Biochemist: The target is a STAS/SEC14 domain-containing protein from Cytophagales, possibly just one domain of it, and the binder is an 80-residue miniprotein.

Target sequence: MDLLYQSADDCANSYIDTASNYYLIRLQKKVNETDYKAAYSAVLESAKNKSYNKIVLSMKDNEASPLSVSFSARSWFASYFSPKFYEMAEKNVTAAIVKPKTKFQNNMVNVIKGVIDKASIEIRVEYFDNEDEAREWIKNLI

Starting binder: MDEFEAAFEVLKKKIESRGGKITEDDRISFIVIVGFLFDSVDEEEIEKKFADKLKKVDLNNAEEVLKLLKEMLEAIKEAQ

Folding the sequences together gives this model.
Amino acid sequence: MDLLYQSADDCANSYIDTASNYYLIRLQKKVNETDYKAAYSAVLESAKNKSYNKIVLSMKDNEASPLSVSFSARSWFASYFSPKFYEMAEKNVTAAIVKPKTKFQNNMVNVIKGVIDKASIEIRVEYFDNEDEAREWIKNLI
Amino acid sequence: MDEFEAAFEVLKKKIESRGGKITEDDRISFIVIVGFLFDSVDEEEIEKKFADKLKKVDLNNAEEVLKLLKEMLEAIKEAQ
């Protein structure tokens, strides 16, 4: 994997894998808004020149939870990054999300997939307990 | 929770700026916000209540979409 953005403390890094045509964003520790946006923005900038539509969103510990990031960062991700990446990926996105699964999260994954289907949006989402599993899954997709 | 309310307000303002018309981008934003809300709660009753409502919501109806998001935000605030 090649580096697209590296924060000073490695709290938010982004990468491109040109061998398997996917992006990876790795969040860990305490994530600040500047590095959060920069890591995701580097993926958008790369996407202008690539047609990759696969992404791994990796949260390595509980401190990297999206809930620990500022309002501005979360609003930006929901309202700007997500629709923009979908468009740049030619409206077909596969996302592997790395976080510990719980009984609640498992139940809600099926609900979210049903909402995606209902929205007529080509987004495939899968959840994983660790980054190695998520990366293997992404690499083996056609 | 104030952060999720602000994400809701951003989506609401975008929809209102188009006279209440929901776009593909708005549906993507809705899905992401719902995901954030479910990450923040660990209550089976809340999950079951909103699972049924999410299956029924008309994603082309701005009033229904925004009403459902507000109900979820309020329920999660109360549970915390």

What is the site like?

Structural biologist: It is mostly helical. The target offers nonpolar side chains such as F71, F77, M108, I112, V115 and I121, alongside charged ones such as R74, E87, K91 and K99. The binder's second helix supplies much of the contact. Every structure we discuss, and every gain, loss or tie, is a computational estimate rather than a measurement.

Biochemist: Each step alters the parent, meaning the best binder so far. Would you keep or drop a swap of D to L at position 25?

Structural biologist: Keep it; predicted binding improves, so this becomes the parent. The binder's D25 rests against target P83, and leucine holds that contact while reaching target E87 too. It probably helps to cover the proline ring with a nonpolar group and to remove a negative charge near a glutamate.

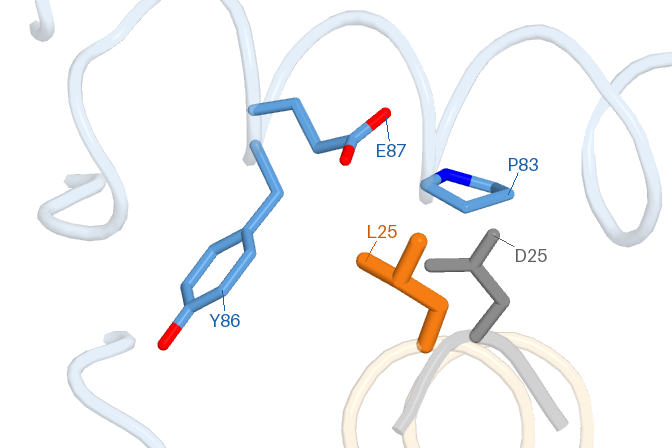
D to L at position 25 beside target P83, Y86 and E87, with the old side chain gray, the new one orange and target residues blue. These views use one predicted model apiece and draw its polar contacts as dashes; some don't hold up in repeat predictions, and the text doesn't count them.

Biochemist: After I to W at position 28 and V to L at position 32, how does the binder compare with the parent?

Structural biologist: It is predicted to bind far worse. The binder's I28 nestles among target S82, P83, Y86, I121 and I123. Tryptophan hydrogen-bonds to S82 and reaches I116, but gives up P83 and Y86. Leucine at 32 meets target F77 and A78, as valine does. The added bulk may fit poorly, though I can't blame either swap alone.

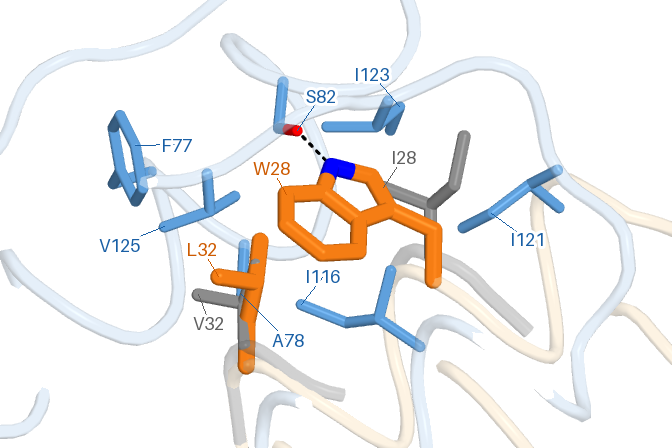
I to W at position 28 and V to L at position 32, with target F77, A78, S82, I116, I121 and I123.

Biochemist: Does E to I at position 24 outperform the parent?

Structural biologist: No, it underperforms in the prediction. The binder's E24 forms a salt bridge with target K91 and a hydrogen bond with Y86. Isoleucine still touches target Y86 and I121 but can make neither polar bond, which likely explains the loss.

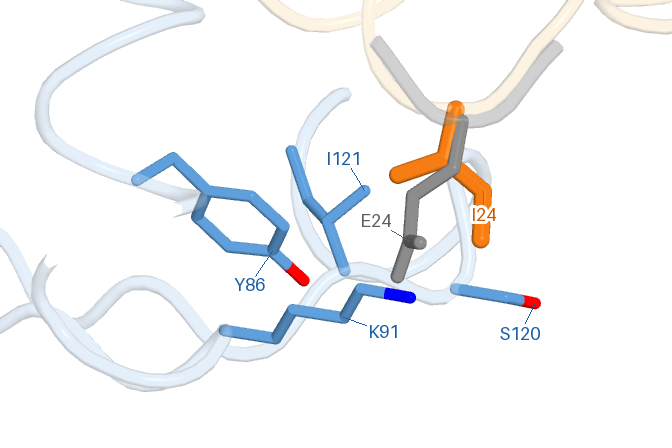
E to I at position 24, with target Y86, K91 and I121.

Biochemist: Would you keep I to D at position 28 together with E to D at position 44?

Structural biologist: Drop them; predicted binding suffers badly. The parent has I28 in its largely nonpolar pocket and E44 against target F104, but the variant can't be placed reliably, so I can't describe its contacts. Burying a charge at 28 is a plausible cause, although the pair leaves that unproven.

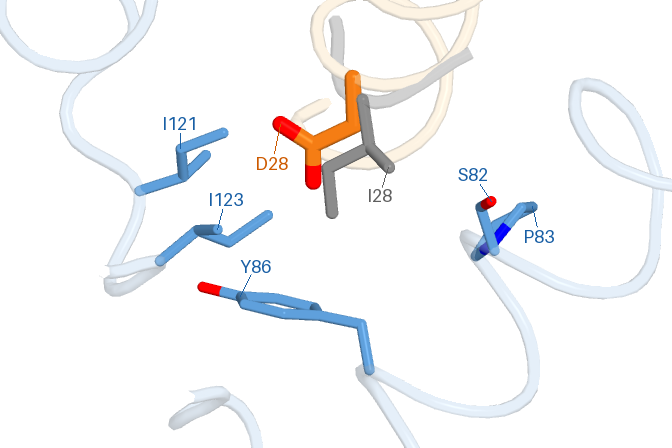
I to D at position 28, overlaid on the parent's pose, with target S82, P83, Y86, I121 and I123.

Biochemist: How does the binder compare after S to D at position 40 and V to T at position 41?

Structural biologist: It is predicted to bind far better, and both swaps go into the parent. At the end of the binder's second helix, S40 only grazes target L67. Aspartate sits against L67 and forms a salt bridge with target R74, while the binder's L37 gains contact with target F71. Loop position 41 has no lasting target contact either way. The new charge pair is the likeliest reason, but the swaps arrive together.

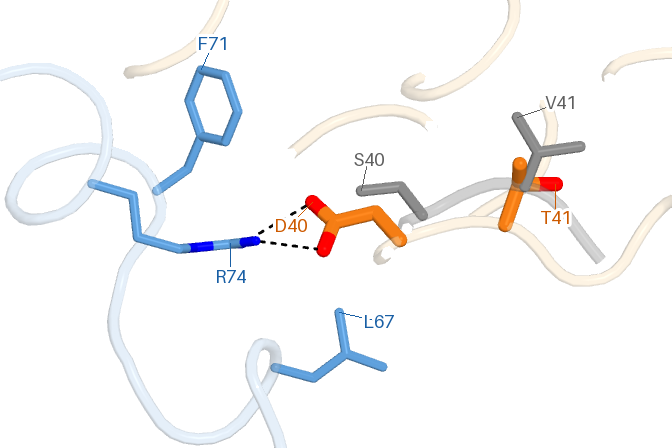
S to D at position 40 and V to T at position 41, with target L67, F71 and R74.

Biochemist: Does E to N at position 24 with L to E at position 25 beat the parent?

Structural biologist: No, modelled binding falls far short. Asparagine at 24 still touches target Y86 but loses the hydrogen bond to it and the salt bridge to K91. Glutamate at 25 keeps target P83 and Y86 but loses E87, which it may repel. Either change could hurt.

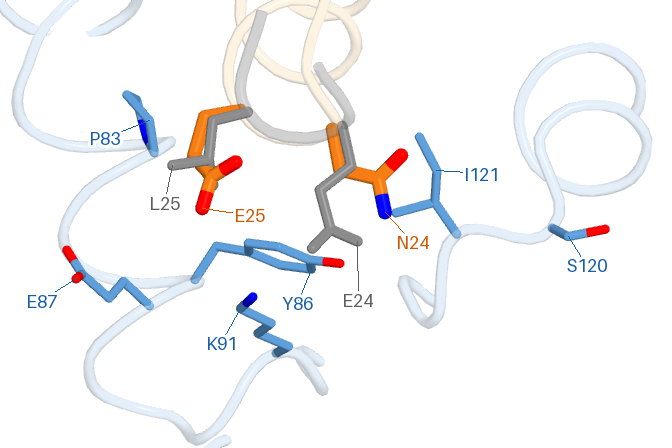
E to N at position 24 and L to E at position 25, with target P83, Y86, E87 and K91.

Biochemist: Keep or drop G to N at position 35?

Structural biologist: Either way; predicted binding hardly shifts, so the parent stays. The binder's G35 just brushes target I112, and asparagine makes fuller contact. There seems to be room, but a polar amide has little to offer an isoleucine.

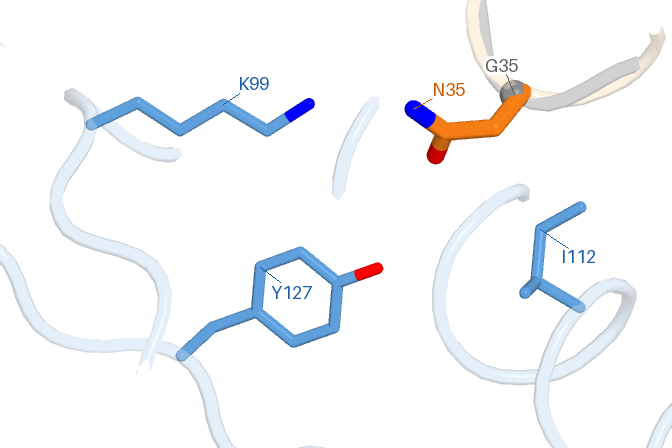
G to N at position 35, with target K99, I112 and Y127.

Biochemist: Where does L to Y at position 37 leave the binder relative to the parent?

Structural biologist: Far behind in predicted binding. The binder's L37 lies against target F71, whereas tyrosine finds no stable partner on the target. The binder's A7 also loses F71, and its I33 loses target A78. I infer that the larger ring unsettles the packing around that phenylalanine.

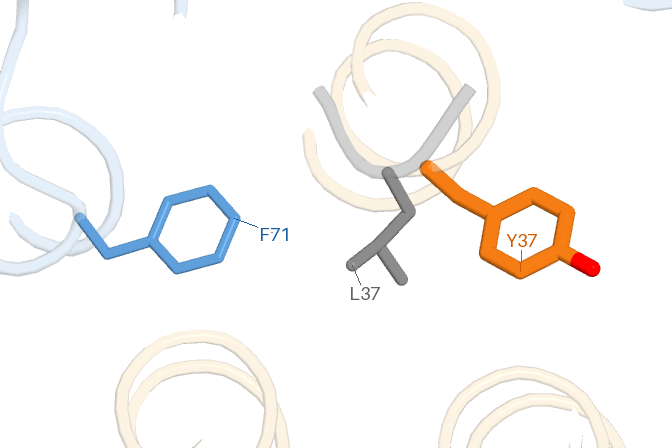
L to Y at position 37, with target F71.

Biochemist: Does D to N at position 40 plus A to E at position 51 outperform the parent?

Structural biologist: No, it is predicted to underperform by a wide margin. Asparagine has nearly aspartate's shape and still touches target L67, but without the charge the R74 salt bridge disappears. In the binder's third helix, position 51 meets target V111 before and after, now setting an acid against a nonpolar surface. Both changes may contribute.

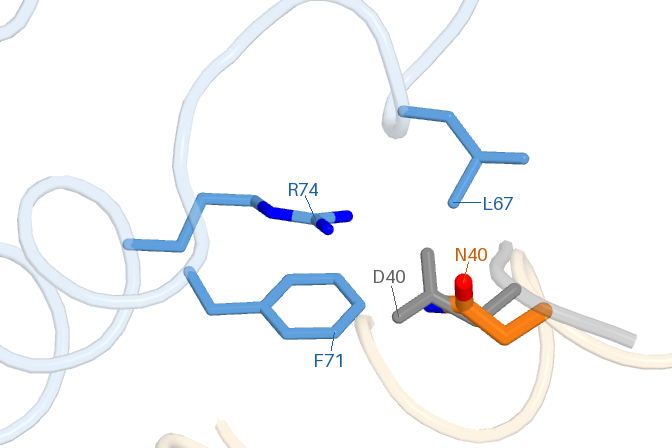
D to N at position 40, with target L67, F71 and R74.

Biochemist: Would you keep D to R at position 40?

Structural biologist: Drop it; computed binding suffers heavily. Arginine gives up target L67 and the R74 salt bridge, leaning on F71 instead, and the binder's E3 loses its hydrogen bonds to the backbone of target F71 and S72. This swap comes alone, so it is cleaner evidence that position 40 matters, probably because an acid complements R74 and another arginine cannot.

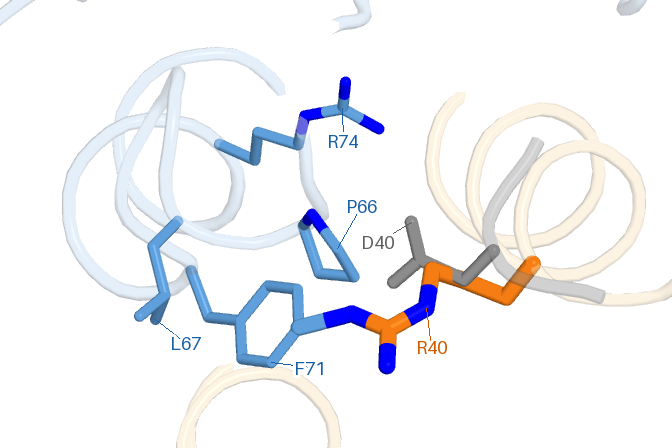
D to R at position 40, with target P66, L67, F71 and R74.

Biochemist: How does the binder fare with F to W at position 4 and L to F at position 25?

Structural biologist: It is expected to bind worse than the parent. Position 4, in the first helix, still meets target F71, and position 25 still meets P83, Y86 and E87. The larger rings find no new partners, while the binder's L37 loses F71 and its E3 loses the bond to target S72. The contacts don't single out either swap.

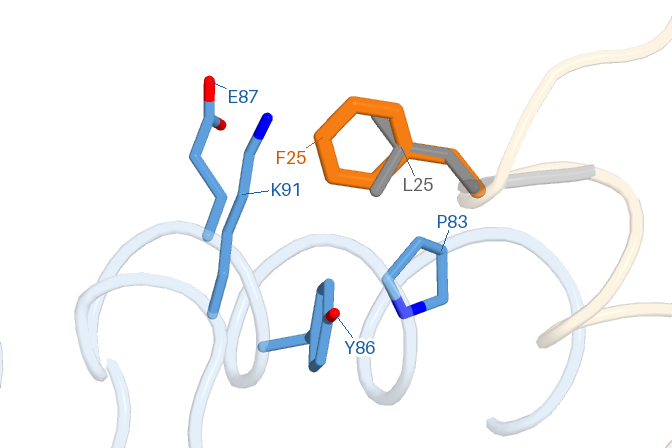
L to F at position 25, with target P83, Y86, E87 and K91.

Biochemist: Does E to I at position 24 outperform the parent we have now?

Structural biologist: No, it is again predicted to bind worse. Isoleucine touches only target I121, giving up glutamate's bonds to Y86 and K91. The same result in a different parent strengthens the inference that those polar interactions count.

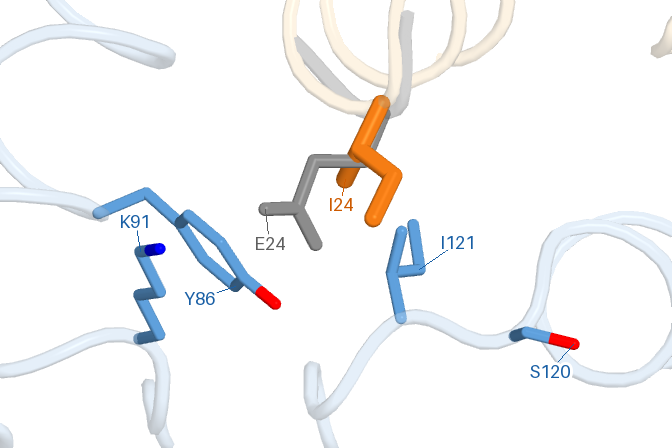
E to I at position 24, with target Y86, K91, S120 and I121.

Biochemist: Keep or drop E to D at position 44 with L to D at position 73?

Structural biologist: Drop them; predicted binding declines. Neither acid at 44 holds a target contact here. L73, in the binder's fourth helix, touches target F71, but aspartate doesn't, and the binder's F4 and A7 lose F71 too. I suspect the lost leucine, though it isn't changed on its own.

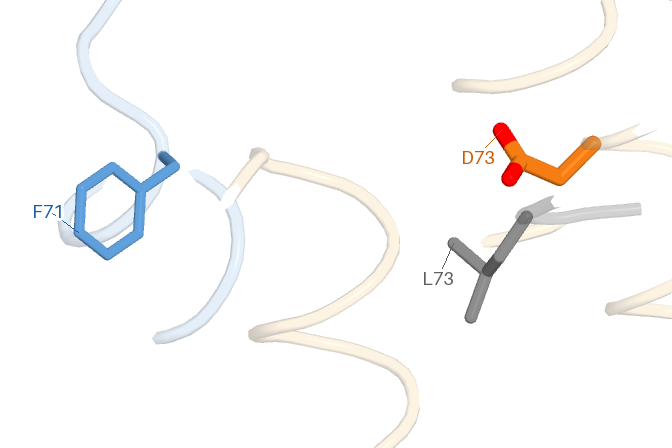
L to D at position 73, with target F71.

Biochemist: How does the binder compare following D to I at position 40 and V to L at position 57?

Structural biologist: It binds worse than the parent in the model. Isoleucine keeps target L67 but cannot pair with R74. Loop position 57 hydrogen-bonds to target K118 through its backbone, and that survives the swap. The missing salt bridge is the visible difference, consistent with the other replacements of D40, though L57 may play a part.

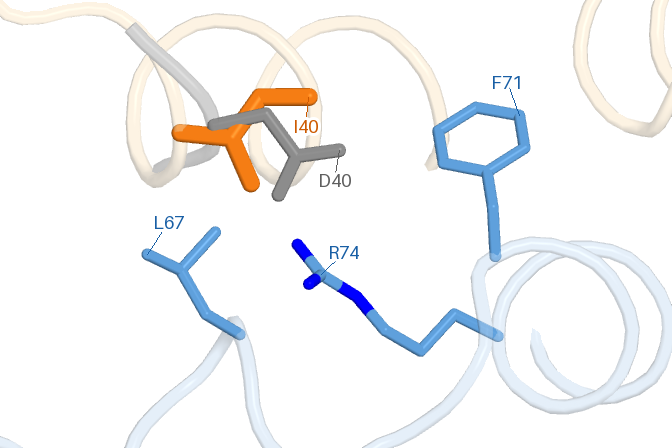
D to I at position 40, with target L67, F71 and R74.

Biochemist: Does A to L at position 7 do better than the parent?

Structural biologist: No, predicted binding is weaker. The binder's small A7 fits against target F71. Leucine meets target S75 instead, and the binder's L37 loses F71 as well. Space there appears too tight for a larger nonpolar group.

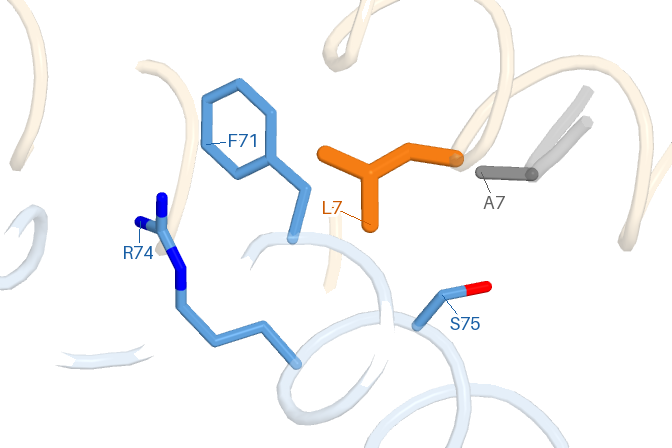
A to L at position 7, with target F71, R74 and S75.

Biochemist: Would you keep E to K at position 47?

Structural biologist: Keep it; predicted binding improves, making this the parent. Both side chains reach from the binder's third helix to target M108, and lysine forms no new salt bridge. The only added contact is distant, between binder E3 and target S72. Longer-range electrostatics might be involved, but the contacts don't explain the gain.

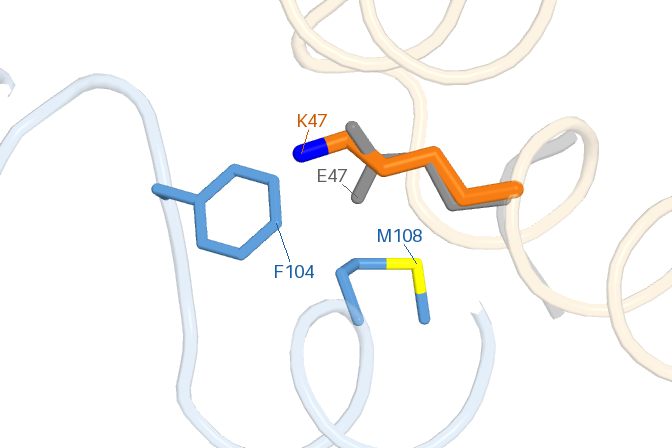
E to K at position 47, with target F104 and M108.

Biochemist: After D to I at position 42, how does the binder compare?

Structural biologist: It is predicted to bind worse. Neither residue at this binder loop position has a persistent target contact, so the interface gives no direct explanation. Aspartate often stabilizes turns and helix starts, and isoleucine may do that less well.

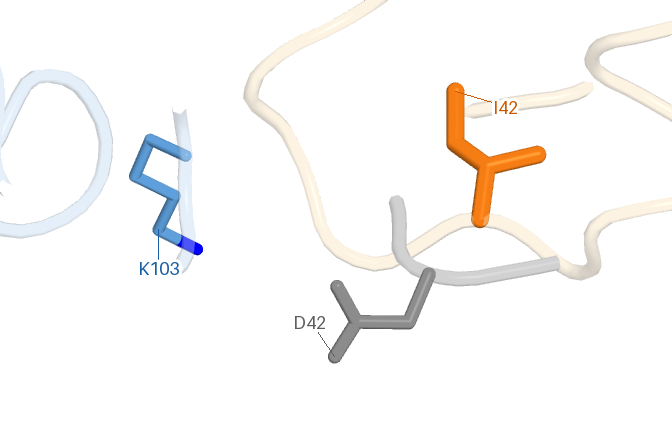
D to I at position 42, with target K103.

Biochemist: Does V to I at position 10 with F to L at position 38 outperform the parent?

Structural biologist: No, they are predicted to perform alike, and the parent stays. Position 10 only skims the target, at S79 with valine and also S75 with isoleucine. The binder's F38 covers target M108 and I112, while leucine keeps just M108. The ring seems dispensable, unless the two swaps offset each other.

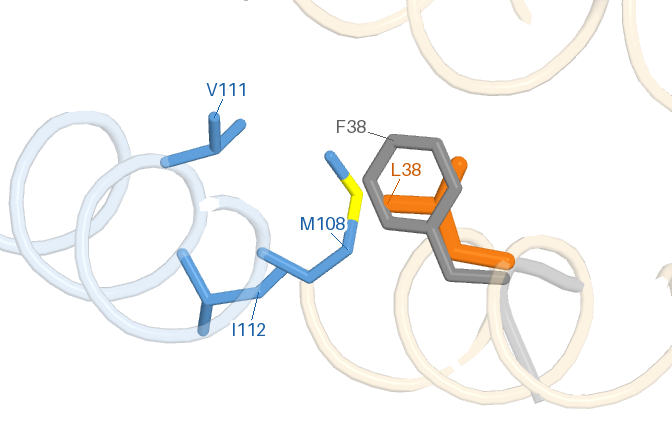
F to L at position 38, with target M108, V111 and I112.

Biochemist: Keep or drop F to N at position 36?

Structural biologist: Drop it; predicted binding falls sharply. The binder's F36 lies against target R74 and F77. Asparagine stays by R74 and hydrogen-bonds to its backbone, but loses F77. The new bond apparently can't replace the broad packing of an aromatic ring.

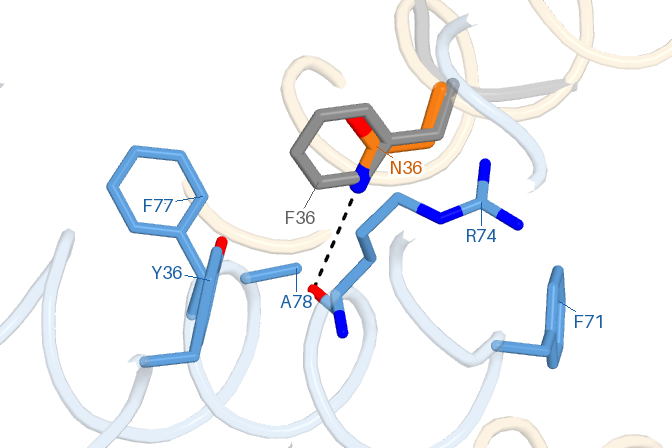
F to N at position 36, with target Y36, F71, R74, F77 and A78.

Biochemist: Which design is best overall?

Structural biologist: The one carrying D to L at position 25, S to D at position 40, V to T at position 41 and E to K at position 47. It is predicted to bind far better than the starting binder, with a confidently modelled interface.

Final binder: MDEFEAAFEVLKKKIESRGGKITELDRISFIVIVGFLFDDTDEEEIKKKFADKLKKVDLNNAEEVLKLLKEMLEAIKEAQ

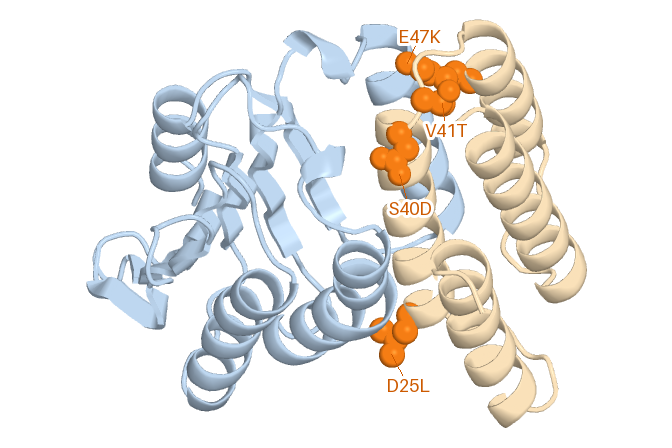
The whole final complex, with the target pale blue, the binder pale orange and side chains that differ from the start as orange spheres.

Biochemist: So what does this target want from a binder?

Structural biologist: The predictions favor a nonpolar face on the second helix, with an acid near each end: binder E24 for target K91, and D40 for target R74. Between them, they favor leucine at 25 over target P83 and an aromatic ring at 36 against target F77. I28 and V32 look worth preserving, although they only change in paired swaps.

Around target F71, the models prefer a small residue at 7 and leucine at 37, and probably at 73. They also favor lysine over glutamate at 47 and aspartate over isoleucine at 42, for unclear reasons. Position 35 tolerates asparagine, and 38 may tolerate leucine.

They argue against removing the acid at 24 or 40, enlarging side chains at 7 or 37, and trading the ring at 36 for a small polar group. Less certainly, they warn against putting charge or much more bulk at 28.